Changing a minibinder against a blue-light sensor

The target was a Pseudoalteromonas protein of the family called sensors of blue light using FAD, possibly a single domain of it.

Target sequence: MITGLVYLSEATTFFDELDLNCLLINAANTNQKHSITGFLYFKNSQFVQYIEGPANTLDELFLKIKSDKRHRVKMVIDQIELDSRLFPEWSMAYFASPDDSESFGGQIFLNMTRFISDYDMTQGAKKNALINLLGTVKQLNHA

Starting binder sequence: EEIDLKDEAEANRFFKIASRVFAGAKKGKAELEYFELPGVTTNIIIDAEDPDHEYVLELPTKPGKKSKVTREPRKR

All structures and binding outcomes here came from computation, and none was measured.

The first variant made the change T41->D in the binder's second strand. The starting design had no reliably modelled placement on the target, so T41 had no known partner. Predicted affinity after the change stood below that of the start, which remained the working design. The variant had no reliable placement either, so contacts could not explain the effect of the added negative charge.

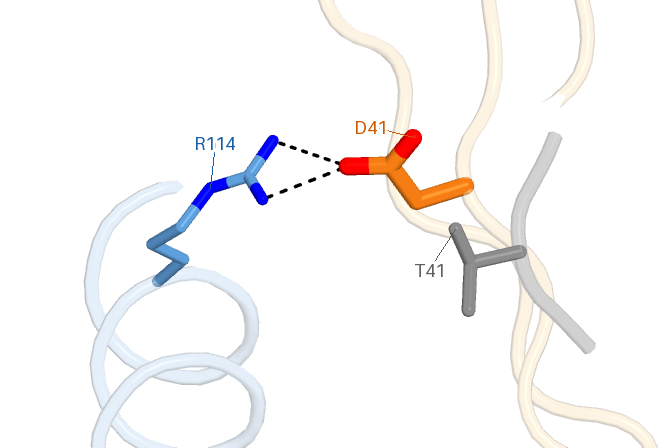
The binder change T41->D near target R114, with the old side chain gray, the new one orange and target residues blue. Only one of the repeated predictions is pictured each time, with dashes for its possible hydrogen bonds; the text goes by what most predictions agree on, which may be fewer bonds.

The next variant paired L5->Q, in an early loop, with F15->Y, in the helix. Neither old residue had an assignable contact. Placed in the working design, the pair shifted predicted binding unfavorably and was dropped. Both changes made hydrophobic side chains more polar, but the binder's position stayed uncertain and neither could be singled out.

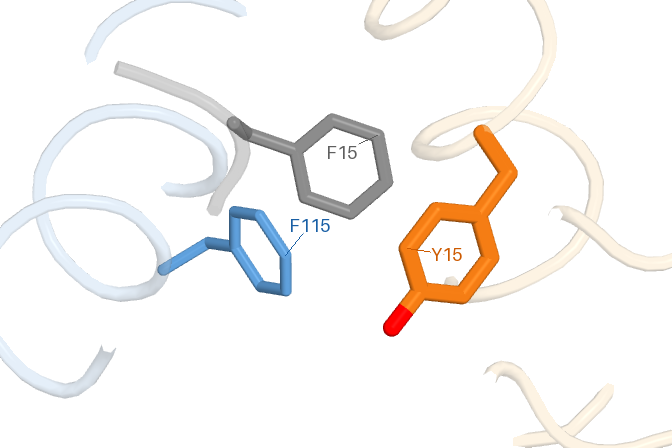
F15->Y near target F115, with the old binder superimposed on the new pose.

E8->D and S19->Q both altered helix residues with no established partners, shortening an acid and lengthening a polar side chain. The computed outcome for engagement of the target was a loss, and the pair was set aside. No trustworthy interface emerged to show why.

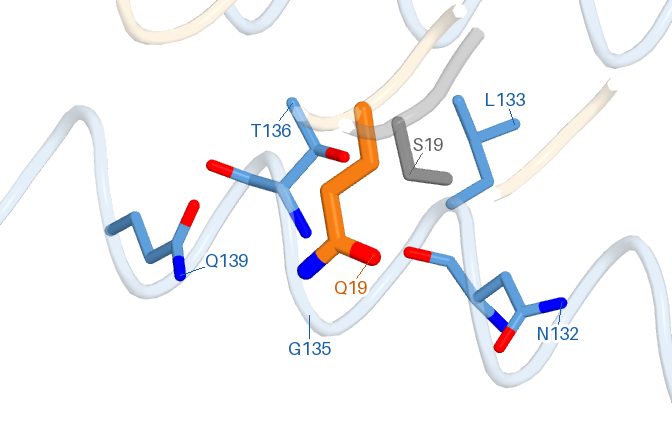
S19->Q with target N132, L133, G135, T136 and Q139.

A11->D put a charge in the helix, while L59->F put an aromatic ring on the third strand. What the old residues touched was unknown. Predicted engagement of the target by this variant waned, and it was not kept. Its placement was again unresolved. Aspartate generally suits helices less well than alanine, but its effect could not be separated from that of the ring.

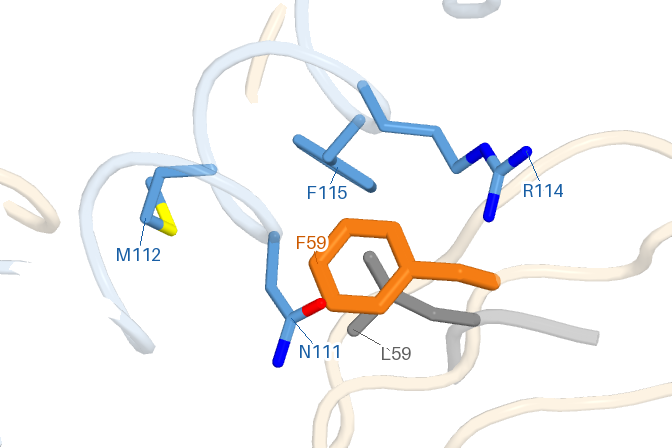
L59->F with target N111, M112, R114 and F115.

K6->Y was evaluated alone, replacing a loop lysine that had no defined contact. This binder was predicted to bind more weakly than the working design and was discarded. Trading a positive charge for a ring produced no dependable pose, leaving the cause open.

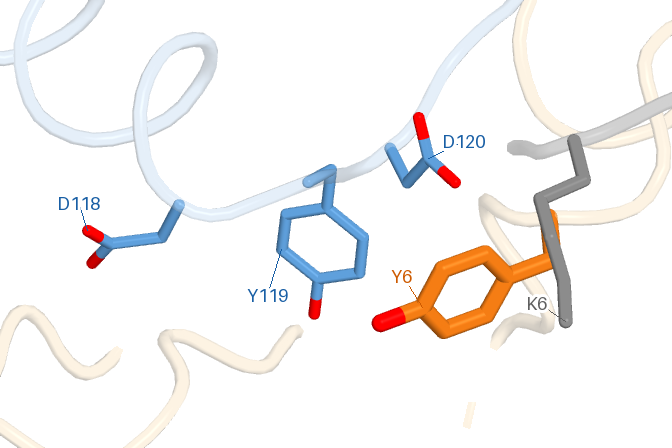
K6->Y with target D118, Y119 and D120.

Consider F22->R in the helix together with L59->M in the third strand, both at positions without known partners. Relative to the working design, predicted affinity was lowered, so neither was retained. Arginine brought charge to a hydrophobic position, which can be costly, but there was no credible interface against which to check that idea.

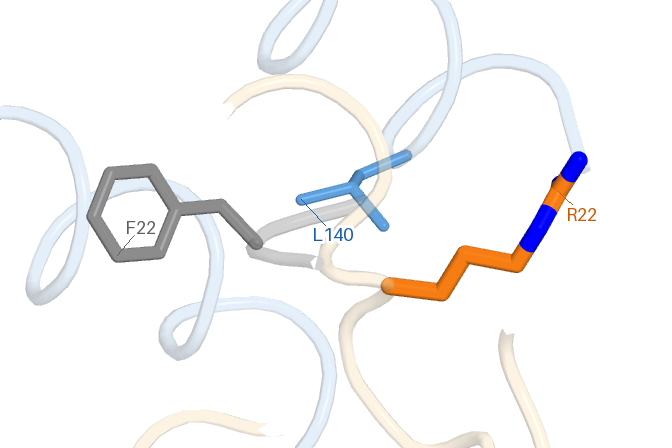
F22->R near target L140, with the old binder superimposed on the new pose.

Another variant combined F22->V with K68->N, in the fourth strand. The old contacts were undefined. Modelled affinity stood below that of the working design, and both changes were dropped. Valine kept position 22 hydrophobic, though smaller and less suited to a helix. With the pose uncertain and a second change present, it could not be assigned the loss.

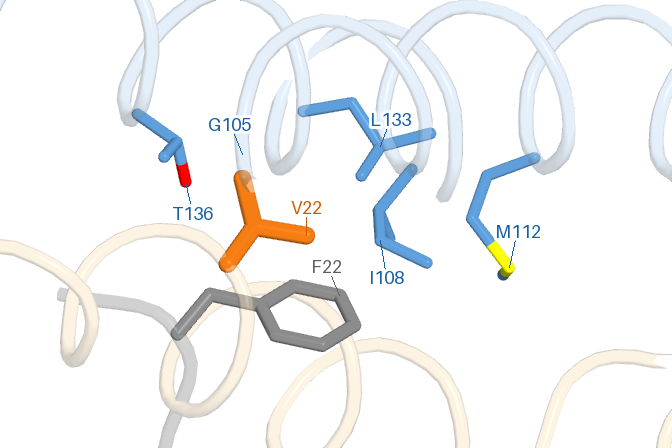
F22->V with target G105, I108, M112, L133 and T136.

K6->E reversed a loop charge, and F15->L exchanged a helix ring for a branched side chain. Neither original residue had an identifiable partner. Together they moved predicted binding in an unfavorable direction and were left behind. The variant found no settled position, so no contact accounted for this.

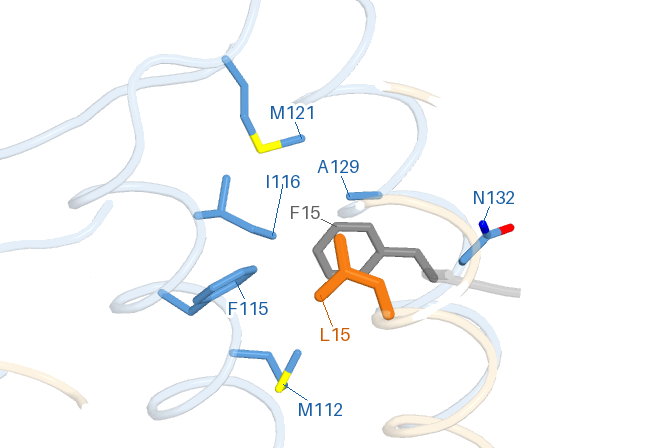
F15->L with target M112, F115, I116, M121, A129 and N132.

V69->E replaced a fourth-strand valine, whose contacts were unknown, with an acid. The predicted outcome was a loss of engagement, and valine stayed. The pose remained doubtful. Valine generally favors strands more than glutamate does, so a cost to the binder's own fold was one possibility.

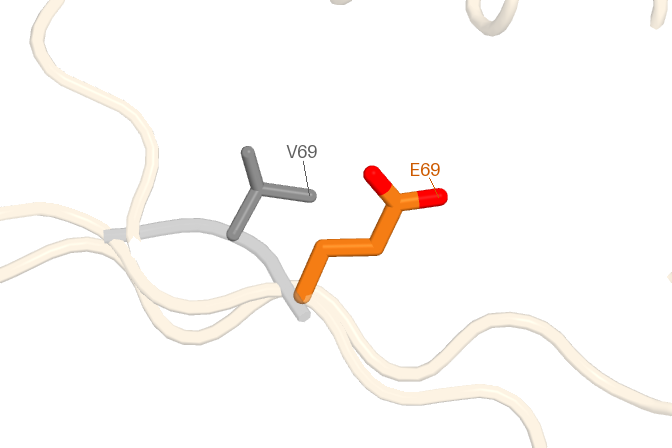
V69->E, with the old binder superimposed on the new pose and no target residue near enough to draw.

A23->F greatly enlarged a helix residue that had no assigned contact. Computed engagement of the target weakened, and the change was not adopted. The extra hydrophobic surface did not give the binder a reliable placement, and the reason for the decline was unclear.

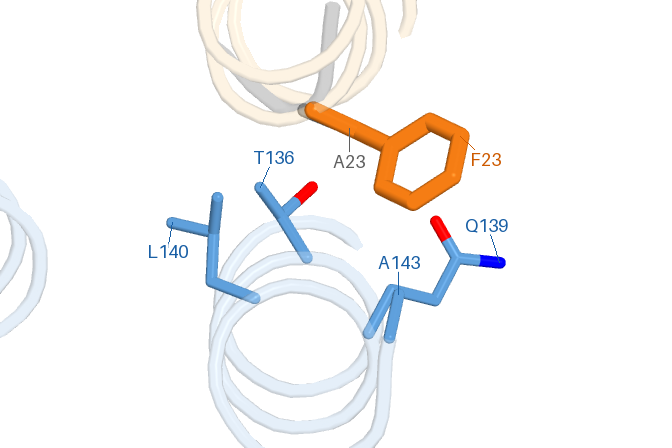
A23->F with target T136, Q139, L140 and A143.

F22->M was evaluated next, exchanging the helix ring, still without known partners, for a flexible hydrophobic chain. This binder was predicted to bind about as strongly as the working design, which stayed as it was. The model did now place M22 against target I108, L133 and T136. That largely nonpolar patch plausibly suited methionine, although a defined contact brought no clear gain.

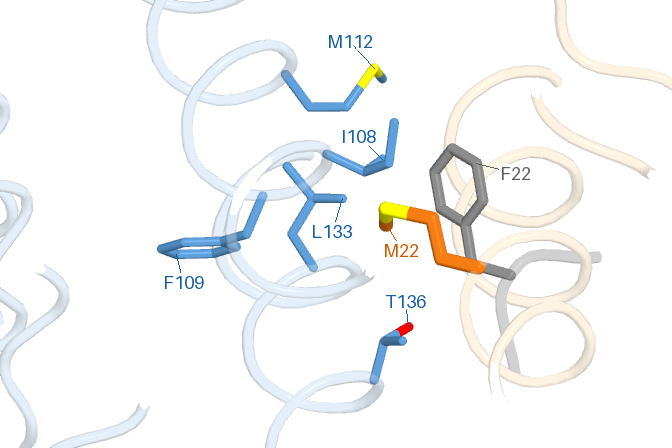
F22->M with target I108, F109, M112, L133 and T136.

Consider N43->F, which replaced a polar second-strand residue that had no established contact. Predicted affinity was raised by a large margin, and this variant became the working design. The binder now had a well-defined placement, with F43 resting against N111 and M112 on a target helix. The ring probably covered nonpolar surface that asparagine could not, anchoring the sheet. Because the change came alone, the gain could be credited to it.

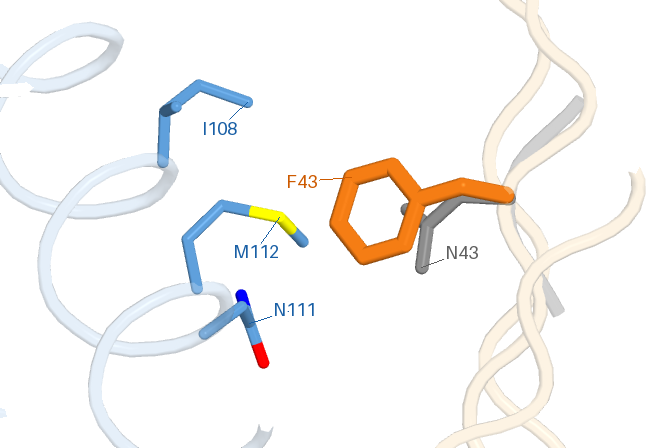
N43->F with target I108, N111 and M112.

N12->Q and V69->A were then made together. In the working design, helix residue N12 formed a hydrogen bond with target N128, and V69 lay against target F115. Predicted affinity after these changes stood far below that of the working design, and both were discarded. Q12 had no stable partner, and A69 no longer leaned on F115. Binder A69 and S67 gained backbone hydrogen bonds to target Y119, while I3 and L5 lost theirs, and F15 left target L133. Shrinking the valine may have uncovered F115 and rearranged the region around Y119, though the two changes were not separated.

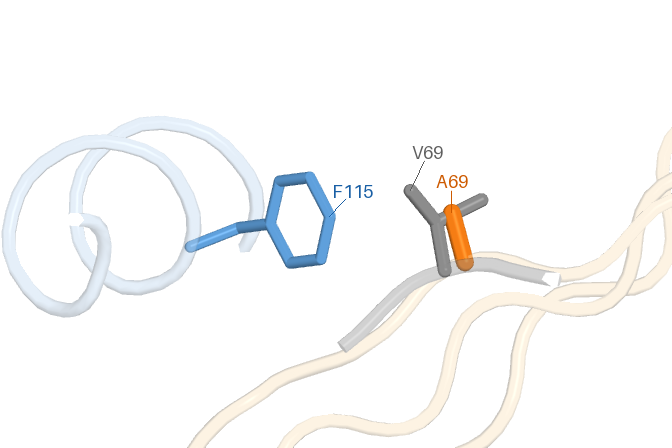
V69->A with target F115.

T41->D returned, this time with L59->I. Binder T41 only grazed target N111, while L59 sat against N111, R114 and F115. Placed in the working design, the pair shifted predicted binding favorably, and both were carried forward. D41 formed a salt bridge with target R114, and I59 kept the leucine's partners. Binder Y34 gained close contact and a hydrogen bond with N111, and S19 traded contact with N132 for a hydrogen bond to T136. The N12 bond to N128 and the F15 contact with L133 disappeared, which suggested that neither was essential.

The salt bridge was an attractive explanation, but T41->D alone had scored worse in the starting design. It may have helped only once F43 held the sheet near R114, or the strand-favoring isoleucine may have supplied the gain.

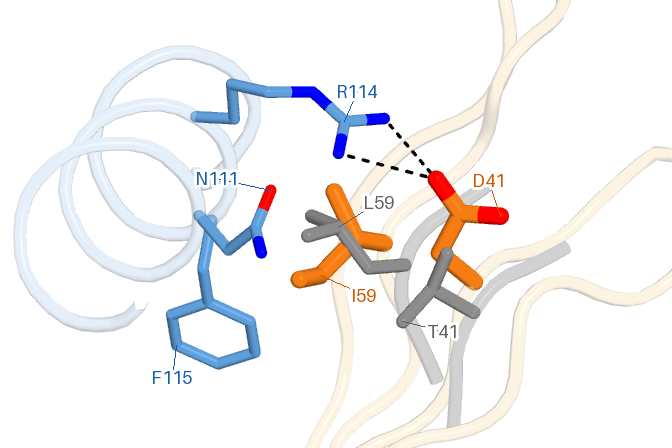
L59->I and T41->D with target N111, R114 and F115.

A23->L came with A48->P. Helix residue A23 had only just reached target T136, Q139 and L140, and loop residue A48 had no lasting contact. The predicted outcome for engagement was an improvement, and this became the working design. L23 fitted against all of those target residues, and binder S19 and F22 settled against T136, although L5 lost target M121. Leucine probably filled space that alanine left open. Size alone was no guarantee, since phenylalanine here had fared worse in the unanchored starting design. P48 made no steady contact, but it might have stiffened its loop, so the credit could not be divided.

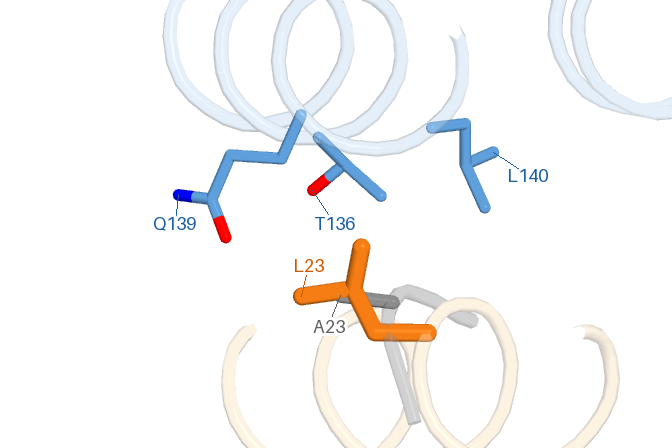
A23->L with target T136, Q139 and L140.

L5->I altered a loop residue that nestled against target F115 and Y119 and made a backbone hydrogen bond to Y119. Predicted engagement persisted essentially unchanged, so leucine was retained. I5 preserved those interactions and reached M121, which binder K6 no longer touched. Binder E8 gained contact and a hydrogen bond with target N128, and F15 met M112. The similar side chains seemed interchangeable here, and the added contacts brought no evident benefit.

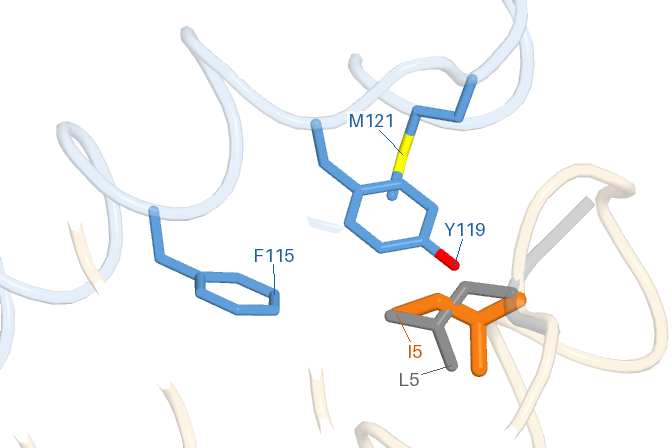
L5->I with target F115, Y119 and M121.

E58->F and S67->K were evaluated together. Third-strand E58 merely brushed target F115. Loop residue S67 lay against F115, D118 and Y119, with a hydrogen bond to the F115 backbone and another joining its own backbone to that of D118. This binder was predicted to bind far more weakly than the working design and was rejected. F58 still hardly reached F115. K67 stayed against F115 and D118 and made a salt bridge with D118, but lost the serine's hydrogen bonds and its contact with Y119. Binder P60 also left D118 and K6 left M121, while F15 gained M112. The salt bridge probably could not replace a small residue's close fit against the target backbone, though F58 may have contributed to the loss.

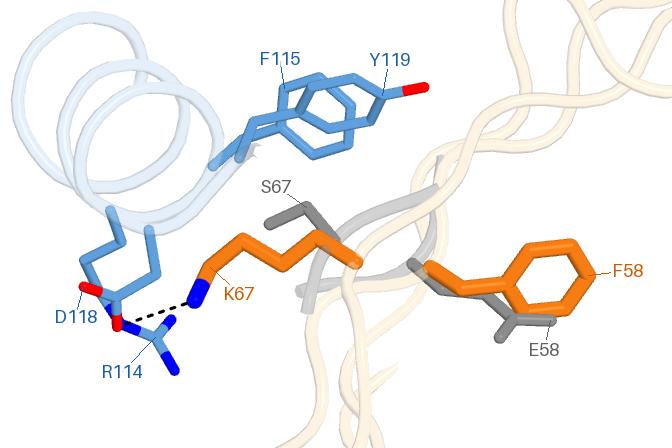
S67->K and E58->F with target R114, F115, D118 and Y119.

The best design overall carried A23->L, T41->D, N43->F, A48->P and L59->I. It was predicted to bind far better than the start, with a confidently modelled interface.

Final binder sequence: EEIDLKDEAEANRFFKIASRVFLGAKKGKAELEYFELPGVDTFIIIDPEDPDHEYVLEIPTKPGKKSKVTREPRKR

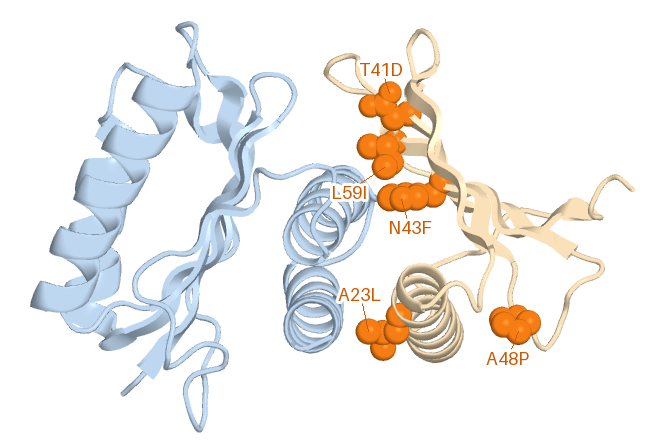
The final complex, with the target pale blue, the binder pale orange and side chains that differ from the start shown as orange spheres.

For this target, the predictions favored hydrophobic cover of the helical surface formed by I108, N111, M112 and F115. Phenylalanine at binder position 43 had the clearest support. Beside it, F22 covered I108 and M112, while L57, I59, V69 and L5 surrounded target F115, with isoleucine serving equally at position 5. Leucine at position 23 suited the neighboring patch of T136, Q139 and L140.

The favored polar groups had specific partners: D41 with target R114, Y34 with N111 and R114, S19 with T136, and S67 with the backbone of F115 and D118. Binder I3 and L5 added backbone hydrogen bonds to Y119. The predictions argued against shrinking V69 or putting a long side chain at position 67, although each was tested alongside another change. They also cautioned against discarding a residue for good on evidence from a binder that had no settled placement.